# Design review: a minibinder against a HIT family protein

Target, a HIT family protein from Alphaproteobacteria: MARPLVSPVFKLHPDLARDGIPIGDFPLSRLLMINDAAYPWFVLVPRVPDIKDAYQLEPEQHQHLTEESRALCNALMSAFNGEKMNVAALGNMTPQLHVHHIVRFKNDPAWPGPIWGVQPMTPMTEVQIAVRRGLLKPYLPDLSP

Starting design, a 79-residue minibinder: MEPVTLVIIRDGDRYRLFAEDDDGELSPVAQPQPNAEYDARAIVNRARRDPDGYELELDGYVADLEWDGDDLRLDLYPA

The two are predicted to dock like this:
């Protein structure tokens, strides 16, 4: 029997559940939109328990994460046409592995630096959430709810 | 969610995104206003690539578009 790609005992870290808006699931990762109006900001959270860093993933899982990140970046740039993607895994405060994908613009509040430490998160309105989700949706593959 | 009217106003090389209430009063979708510019620009770029406009879908909504020069009005209805 083949080893399952994702775990039925996976649980999203409370910090990510608080700050993220669920978009859908890739084969490996849960896609969340971070509730910050300042940037189109998304994270992939591999649905594998007890993983802090990408090197801990099995090779097949790591390959899925890479493919999903590539698909997400293509979708984000198609939707938003930013200056550059910033892709990073940090996680000192929230250790559950999550990979940030941030569309950067020359006039965004942090340019040319990283977005961390510049300003507090500014929650989106419900209208802005709907708009941002809708702009991205046509470029994403079909995700599981 | 009730139908929503959005108004995008072009101001030089920037875009400003507003929600319009029943009295025609505009309020910014996000504060500070630059936070919504990227969403507004993305909407405009998508609308220009889809000249029929009536088929623009935004996550559970269908958008009717009306251009007024460089400004864009979107009437969003639940799909």
């Amino acid at each position: 029997m083949a080893r399952p790609l994702v775990s039925p005992v996976f649980k999203l870290h409370p910090d990510l559940a608080r700050d993220g808006i669920p978009i859908g699931d890739f084969p490996l990762s849960r896609l969340l939109m971070i509730n910050d109006a300042a940037y189109p900001w998304f994270v992939l959270v591999p649905r594998v328990p007890d993983i802090k860093d990408a090197y801990q993933l099995e090779p097949e899982q790591h390959q899925h994460l890479t493919e999903e990140s590539r698909a997400l970046c293509n979708a984000l740039m198609s939707a938003f046409n930013g200056e550059k993607m910033n892709v990073a895994a940090l996680g000192n405060m929230t250790p559950q592995l999550h990979v940030h994908h941030i569309v950067r613009f020359k006039n965004d509040p942090a340019w040319p630096g990283p977005i961390w430490g510049v300003q507090p998160m500014t929650p989106m309105t419900e209208v802005q959430i709907a708009v941002r989700r809708g702009l991205l949706k046509p470029y994403l593959p079909d995700l599981s709810p | 969610m009730e139908p929503v009217t959005l108004v995008i106003i072009r101001d030089g090389d920037r875009y400003r995104l507003f929600a319009e209430d029943d009295d025609g009063e505009l309020s910014p979708v996000a504060q500070p206003q630059p936070n919504a510019e990227y969403d507004a620009r993305a909407i405009v770029n998508r609308a220009r690539r889809d000249p029929d406009g009536y088929e623009l879908e935004l996550d559970g909504y269908v958008a009717d578009l009306e251009w007024d020069g460089d400004d864009l009005r979107l009437d969003l209805y639940p799909a």

The site centres on a helical stretch of the target, where nonpolar Val127, Val131 and Leu135 lie among charged Glu126, Arg132, Arg133 and Lys137. It also takes in target Phe80 and the loops carrying Ala37 to Pro40 and Phe105 to Pro109. The starting binder meets this surface with its first helix, first strand and several loop residues. All structures and binding changes here are computed predictions, not measurements.

## 1. L6P/Y38K/R46F

Binder Leu6, in the first strand, rests on target Val127. In the binder's first helix, Tyr38 lies against target Phe105 and Asp108, and Arg46 against target Pro138. Replacing all three greatly reduces predicted binding, and no reliable pose emerges. Proline may disrupt the strand, but the three effects cannot be separated.

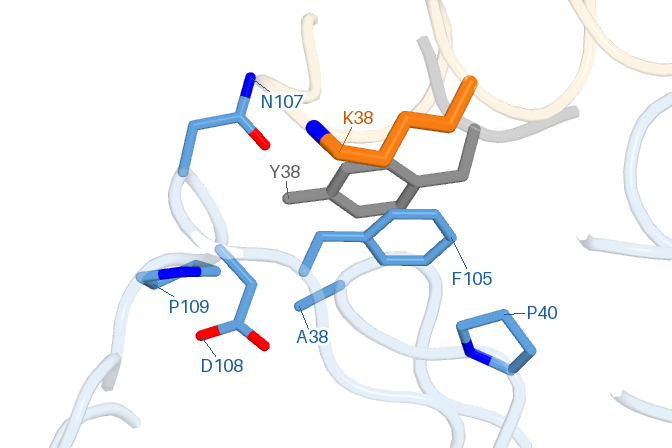
Y38K near target Phe105, Asn107 and Asp108, with the old side chain gray, the new one orange and target residues blue. The close-ups each come from a single predicted structure, whose polar contacts are dashed; only those that persist from model to model count as bonds in the text.

## 2. D39E

Asp39, in the binder's helix, forms a salt bridge with target Arg132 and a hydrogen bond with Gln128. With glutamate, predicted binding is essentially unchanged. The longer side chain keeps both interactions and reaches target Val131 and Leu135, but binder Val4 leaves target Val127, perhaps offsetting the gain. Aspartate stays.

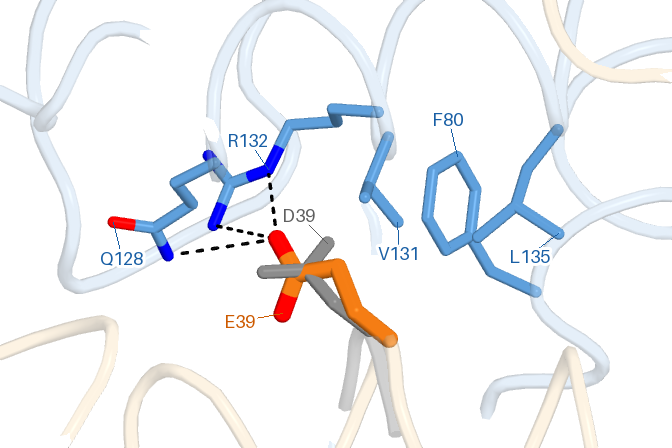
D39E with target Gln128, Val131, Arg132 and Leu135.

## 3. Y38M

Methionine replaces binder Tyr38, which lies against target Phe105 and Asp108. Predicted binding is reduced, and the binder cannot be placed with confidence. The starting design may depend on the ring to settle against this loop.

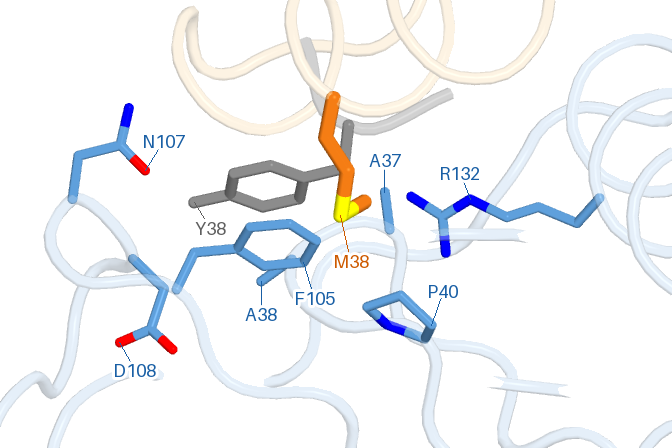
Y38M with target Pro40, Phe105 and Asp108.

## 4. L6V

Binder Leu6, touching target Val127, becomes valine. This is predicted to diminish binding sharply, leaving no dependable pose. Valine generally suits strands, so its shorter reach is the likelier problem.

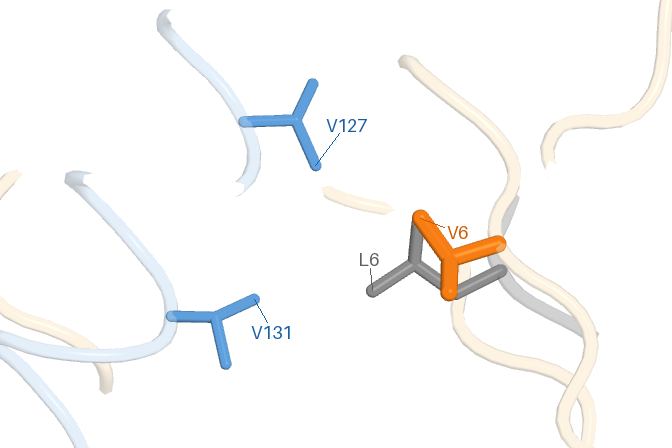
L6V beside target Val127 and Val131.

## 5. A36T

Ala36, in the binder's helix, only grazes target Gln128. Threonine leaves predicted binding about the same and is not kept. Its contact is equally faint, suggesting a peripheral position.

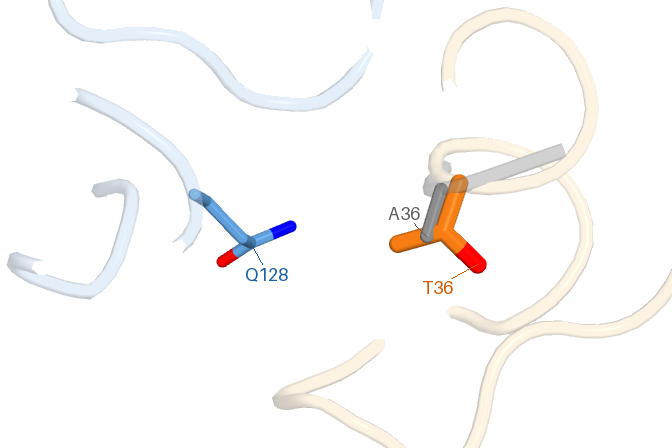
A36T beside target Gln128.

## 6. A42G

Ala42, further along the binder's helix, sets its methyl group against target Phe80 and Leu135. With glycine, predicted binding is reduced. Only glancing contacts with target Ala79 and Leu135 remain. Losing the methyl probably leaves a gap and may loosen the helix.

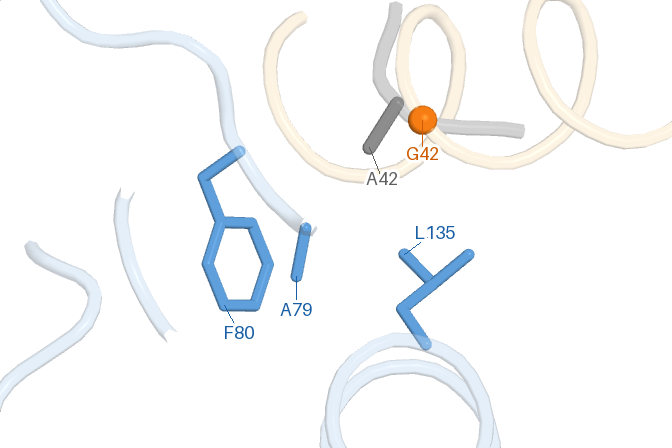
A42G with target Ala79, Phe80 and Leu135.

## 7. L6W

Tryptophan replaces binder Leu6, whose only target contact is Val127. Predicted binding is improved, and this variant becomes the working design. The indole spans target Val127, Gln128 and Val131. Elsewhere, binder Tyr38 gains contacts with target Ala38 and Tyr39, while binder Asp39 loses its hydrogen bond to target Gln128. Broader coverage of the target helix plausibly explains the gain, consistent with the loss on shortening to valine.

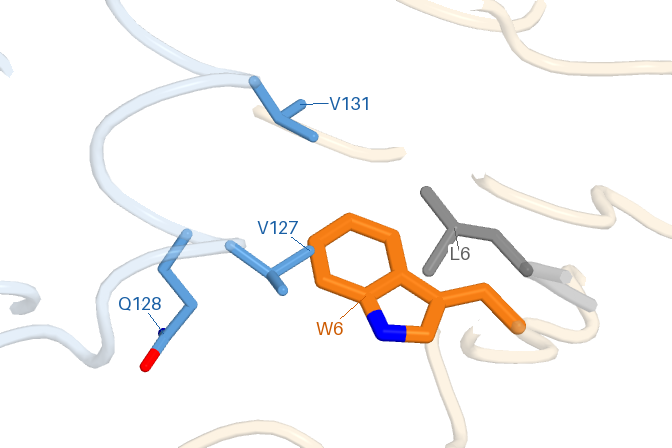
L6W with target Val127, Gln128 and Val131.

## 8. D39G

Binder Asp39, still paired with target Arg132, becomes glycine. Predicted binding is greatly reduced, and the pose becomes uncertain. Both the missing charge and a more flexible helix could contribute.

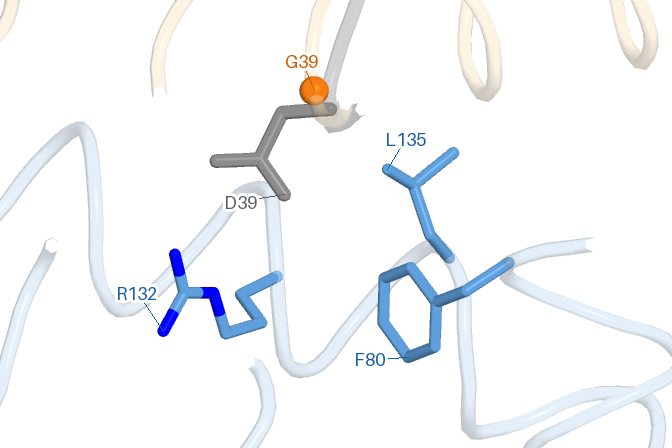
D39G with target Phe80, Arg132 and Leu135.

## 9. R49Y/L58H

Arg49, in the binder's helix, hydrogen-bonds to target Tyr139, while Leu58, in a binder loop, covers target Val131, Gly134 and Leu135. Together the substitutions are predicted to diminish binding. Tyr49 finds no lasting partner, His58 only brushes the target helix, and binder Asp59 loses its salt bridge to target Lys137. Either substitution could be responsible.

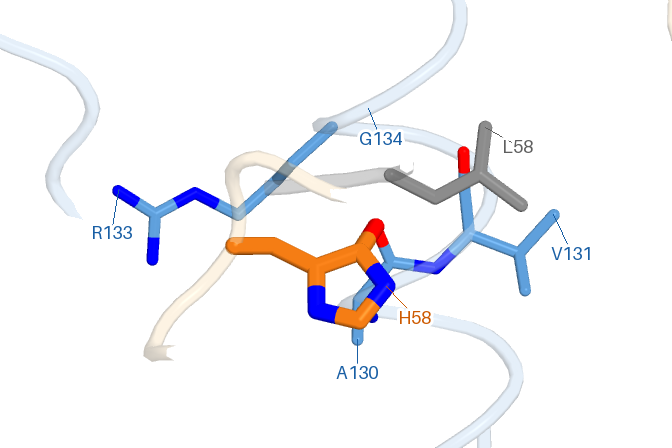
L58H near target Val131, Arg133 and Gly134, with the old binder overlaid on the new pose.

## 10. P34S/Y38M

Pro34, early in the binder's helix, has no persistent target contact. Binder Tyr38 hydrogen-bonds to the backbone of target Ala37, Ala38 and Tyr39, and also meets Pro40 and Phe105. Predicted binding is improved, and both substitutions enter the working design.

Ser34 lightly touches target Asn107, while Met38 keeps target Pro40 and Phe105 but gives up the hydrogen bonds. These contacts do not explain the gain. Because Y38M alone reduces predicted binding in the starting design, Ser34, Trp6 or both may account for the difference.

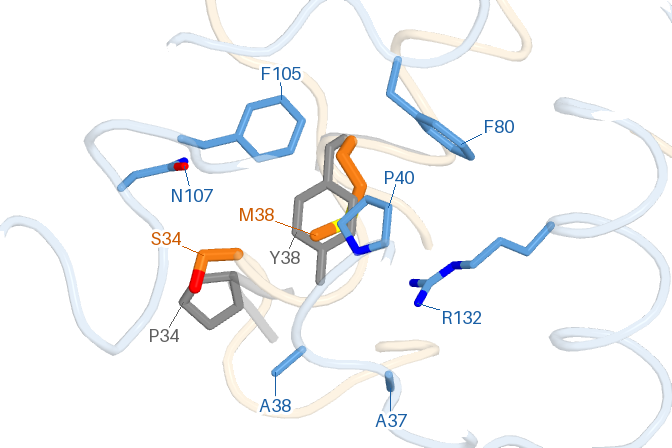
P34S/Y38M with target Pro40, Phe105 and Asn107.

## 11. D39G

Glycine replaces binder Asp39, the partner of target Arg132, now alongside Ser34 and Met38. The result is a large reduction in predicted binding. Gly39 makes no stable contact, and a new hydrogen bond from binder Arg49 to the backbone of target Ser78 does not compensate. The lost salt bridge is again a likely cause.

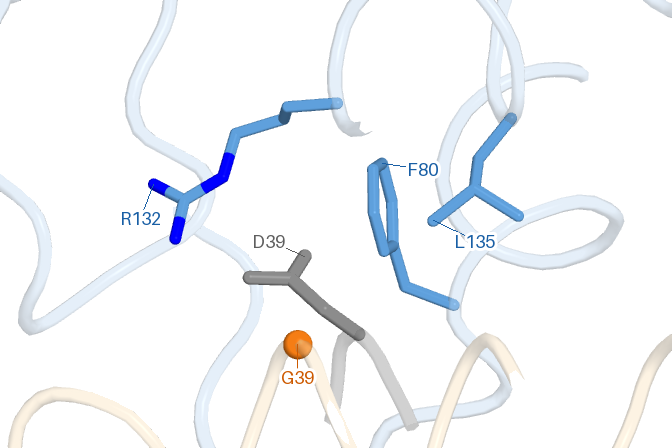
D39G near target Phe80, Arg132 and Leu135.

## 12. D39E

The same binder aspartate, bridged to target Arg132, is lengthened to glutamate. Predicted binding is reduced, although the salt bridge survives and contacts appear elsewhere with target Asn107, Pro109 and Val131. Binder Ala42 loses target Phe80, so the longer side chain may shift the helix unfavorably in this setting.

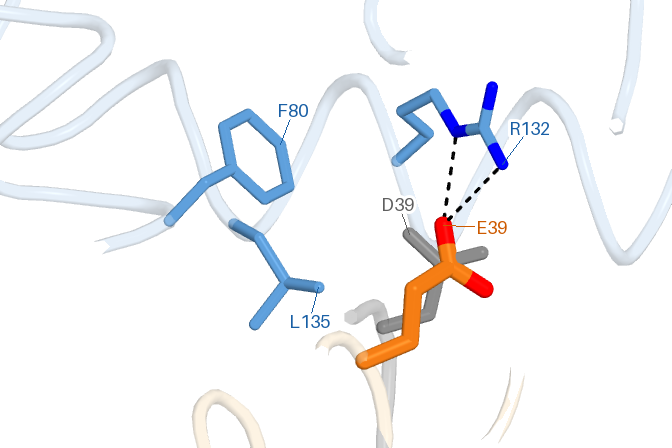
D39E near target Phe80, Arg132 and Leu135.

## 13. I43L

Ile43, in the binder's helix, sits against target Val131 and Leu135. Leucine is predicted to boost binding and joins the working design. It touches the same residues, so the contacts offer no explanation, though a closer fit or leucine's stronger helix preference might.

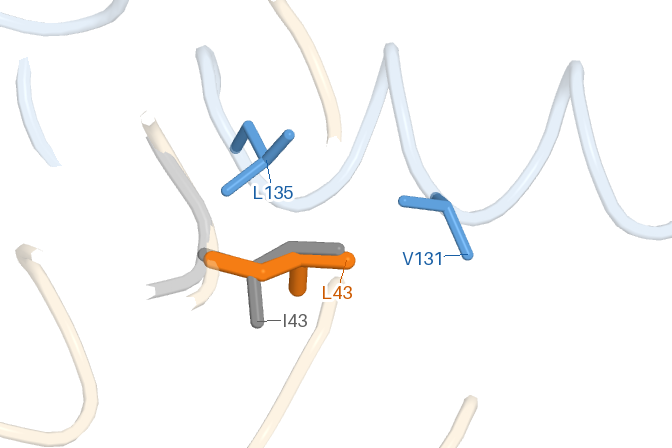
I43L beside target Val131 and Leu135.

## 14. M38F

Binder Met38, touching target Pro40 and Phe105, becomes phenylalanine. Predicted binding is improved, and Phe38 is carried forward. The ring keeps both contacts and adds target Ala38, Tyr39, Phe80 and Arg132. It probably fills this largely aromatic pocket more fully than flexible methionine does.

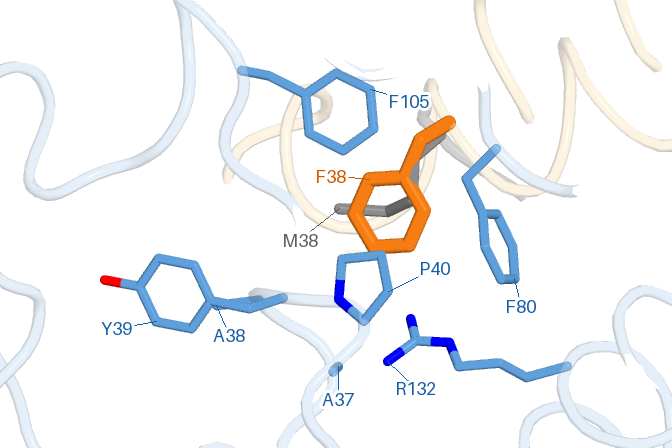
M38F among target Tyr39, Pro40, Phe80, Phe105 and Arg132.

## 15. M1R

Met1, at the binder's amino terminus, leans on target Glu126. Arginine leaves predicted binding effectively unchanged and is not adopted. It does form a salt bridge with Glu126, but an ion pair at a presumably mobile, solvated chain end may be worth little.

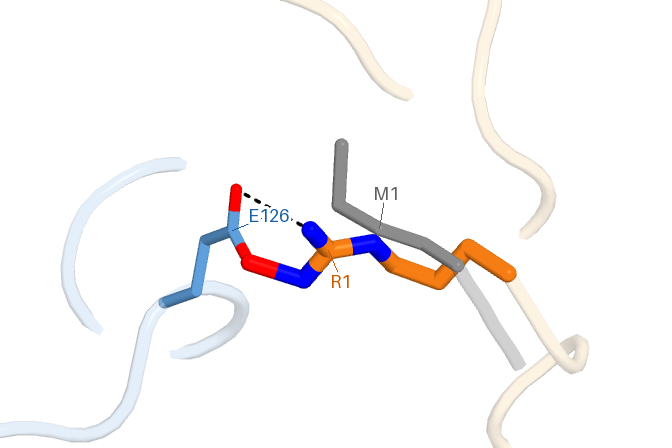
M1R beside target Glu126.

## 16. Q33E/D39E/L76I

In the binder's helix, Gln33 has no regular target partner and Asp39 pairs with target Arg132. Leu76, in its sixth strand, touches target Val127. The combination is predicted to boost binding, and all three substitutions are kept.

Glu33 stays clear of the target, Glu39 keeps the salt bridge and adds target Val131, and Ile76 remains on Val127. Binder Tyr61 gains a hydrogen bond to target Glu126, while contacts with target Ala38 are lost. A small repositioning may underlie the gain, but no single substitution can be credited.

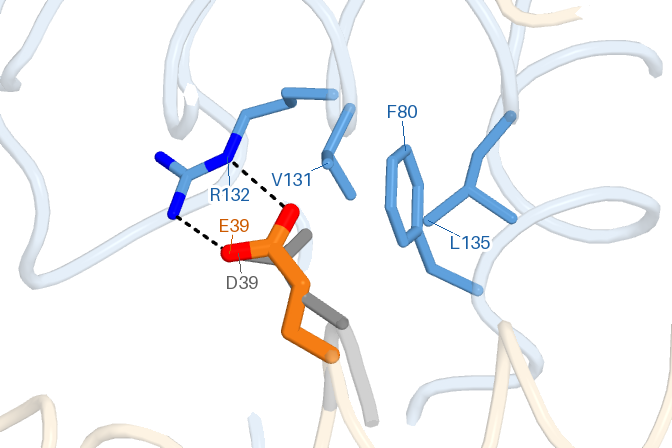
D39E with target Phe80, Val131, Arg132 and Leu135.

## The resulting design

The best design is variant 16, which carries L6W/Q33E/P34S/Y38F/D39E/I43L/L76I relative to the start. Its predicted binding is greatly improved, and its interface is modelled with confidence.

Final sequence: MEPVTWVIIRDGDRYRLFAEDDDGELSPVAQPESNAEFEARALVNRARRDPDGYELELDGYVADLEWDGDDLRLDIYPA

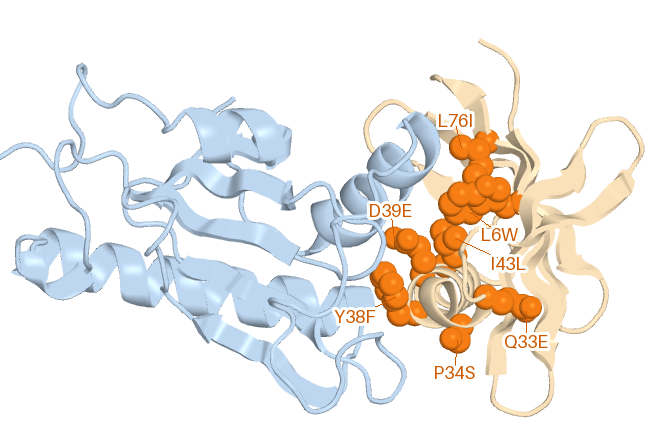
The final complex, with the target pale blue, the binder pale orange and side chains that differ from the start as orange spheres.

## What this target wants from a binder

The predictions favor broad nonpolar cover of target Val127, Val131 and Leu135. That means tryptophan at binder position 6, leucine at 43 and alanine's methyl at 42, supported by Val4 and Ile76. At binder position 38, phenylalanine is preferred to methionine for the pocket formed by target Pro40, Phe80 and Phe105.

They also favor an acidic side chain at binder position 39, facing target Arg132, with the choice of aspartate or glutamate depending on the surrounding sequence. Around this core, the model pairs binder Asp59 with target Arg133 and Lys137, binder Glu37 with target Asn107, and binder Tyr61 with target Glu126, though none of these is tested directly.

The predictions argue against glycine at binder positions 39 and 42, a shorter side chain at 6, and the combinations L6P/Y38K/R46F and R49Y/L58H. Peripheral substitutions at binder positions 1 and 36 are expected to offer little, even when one adds a salt bridge.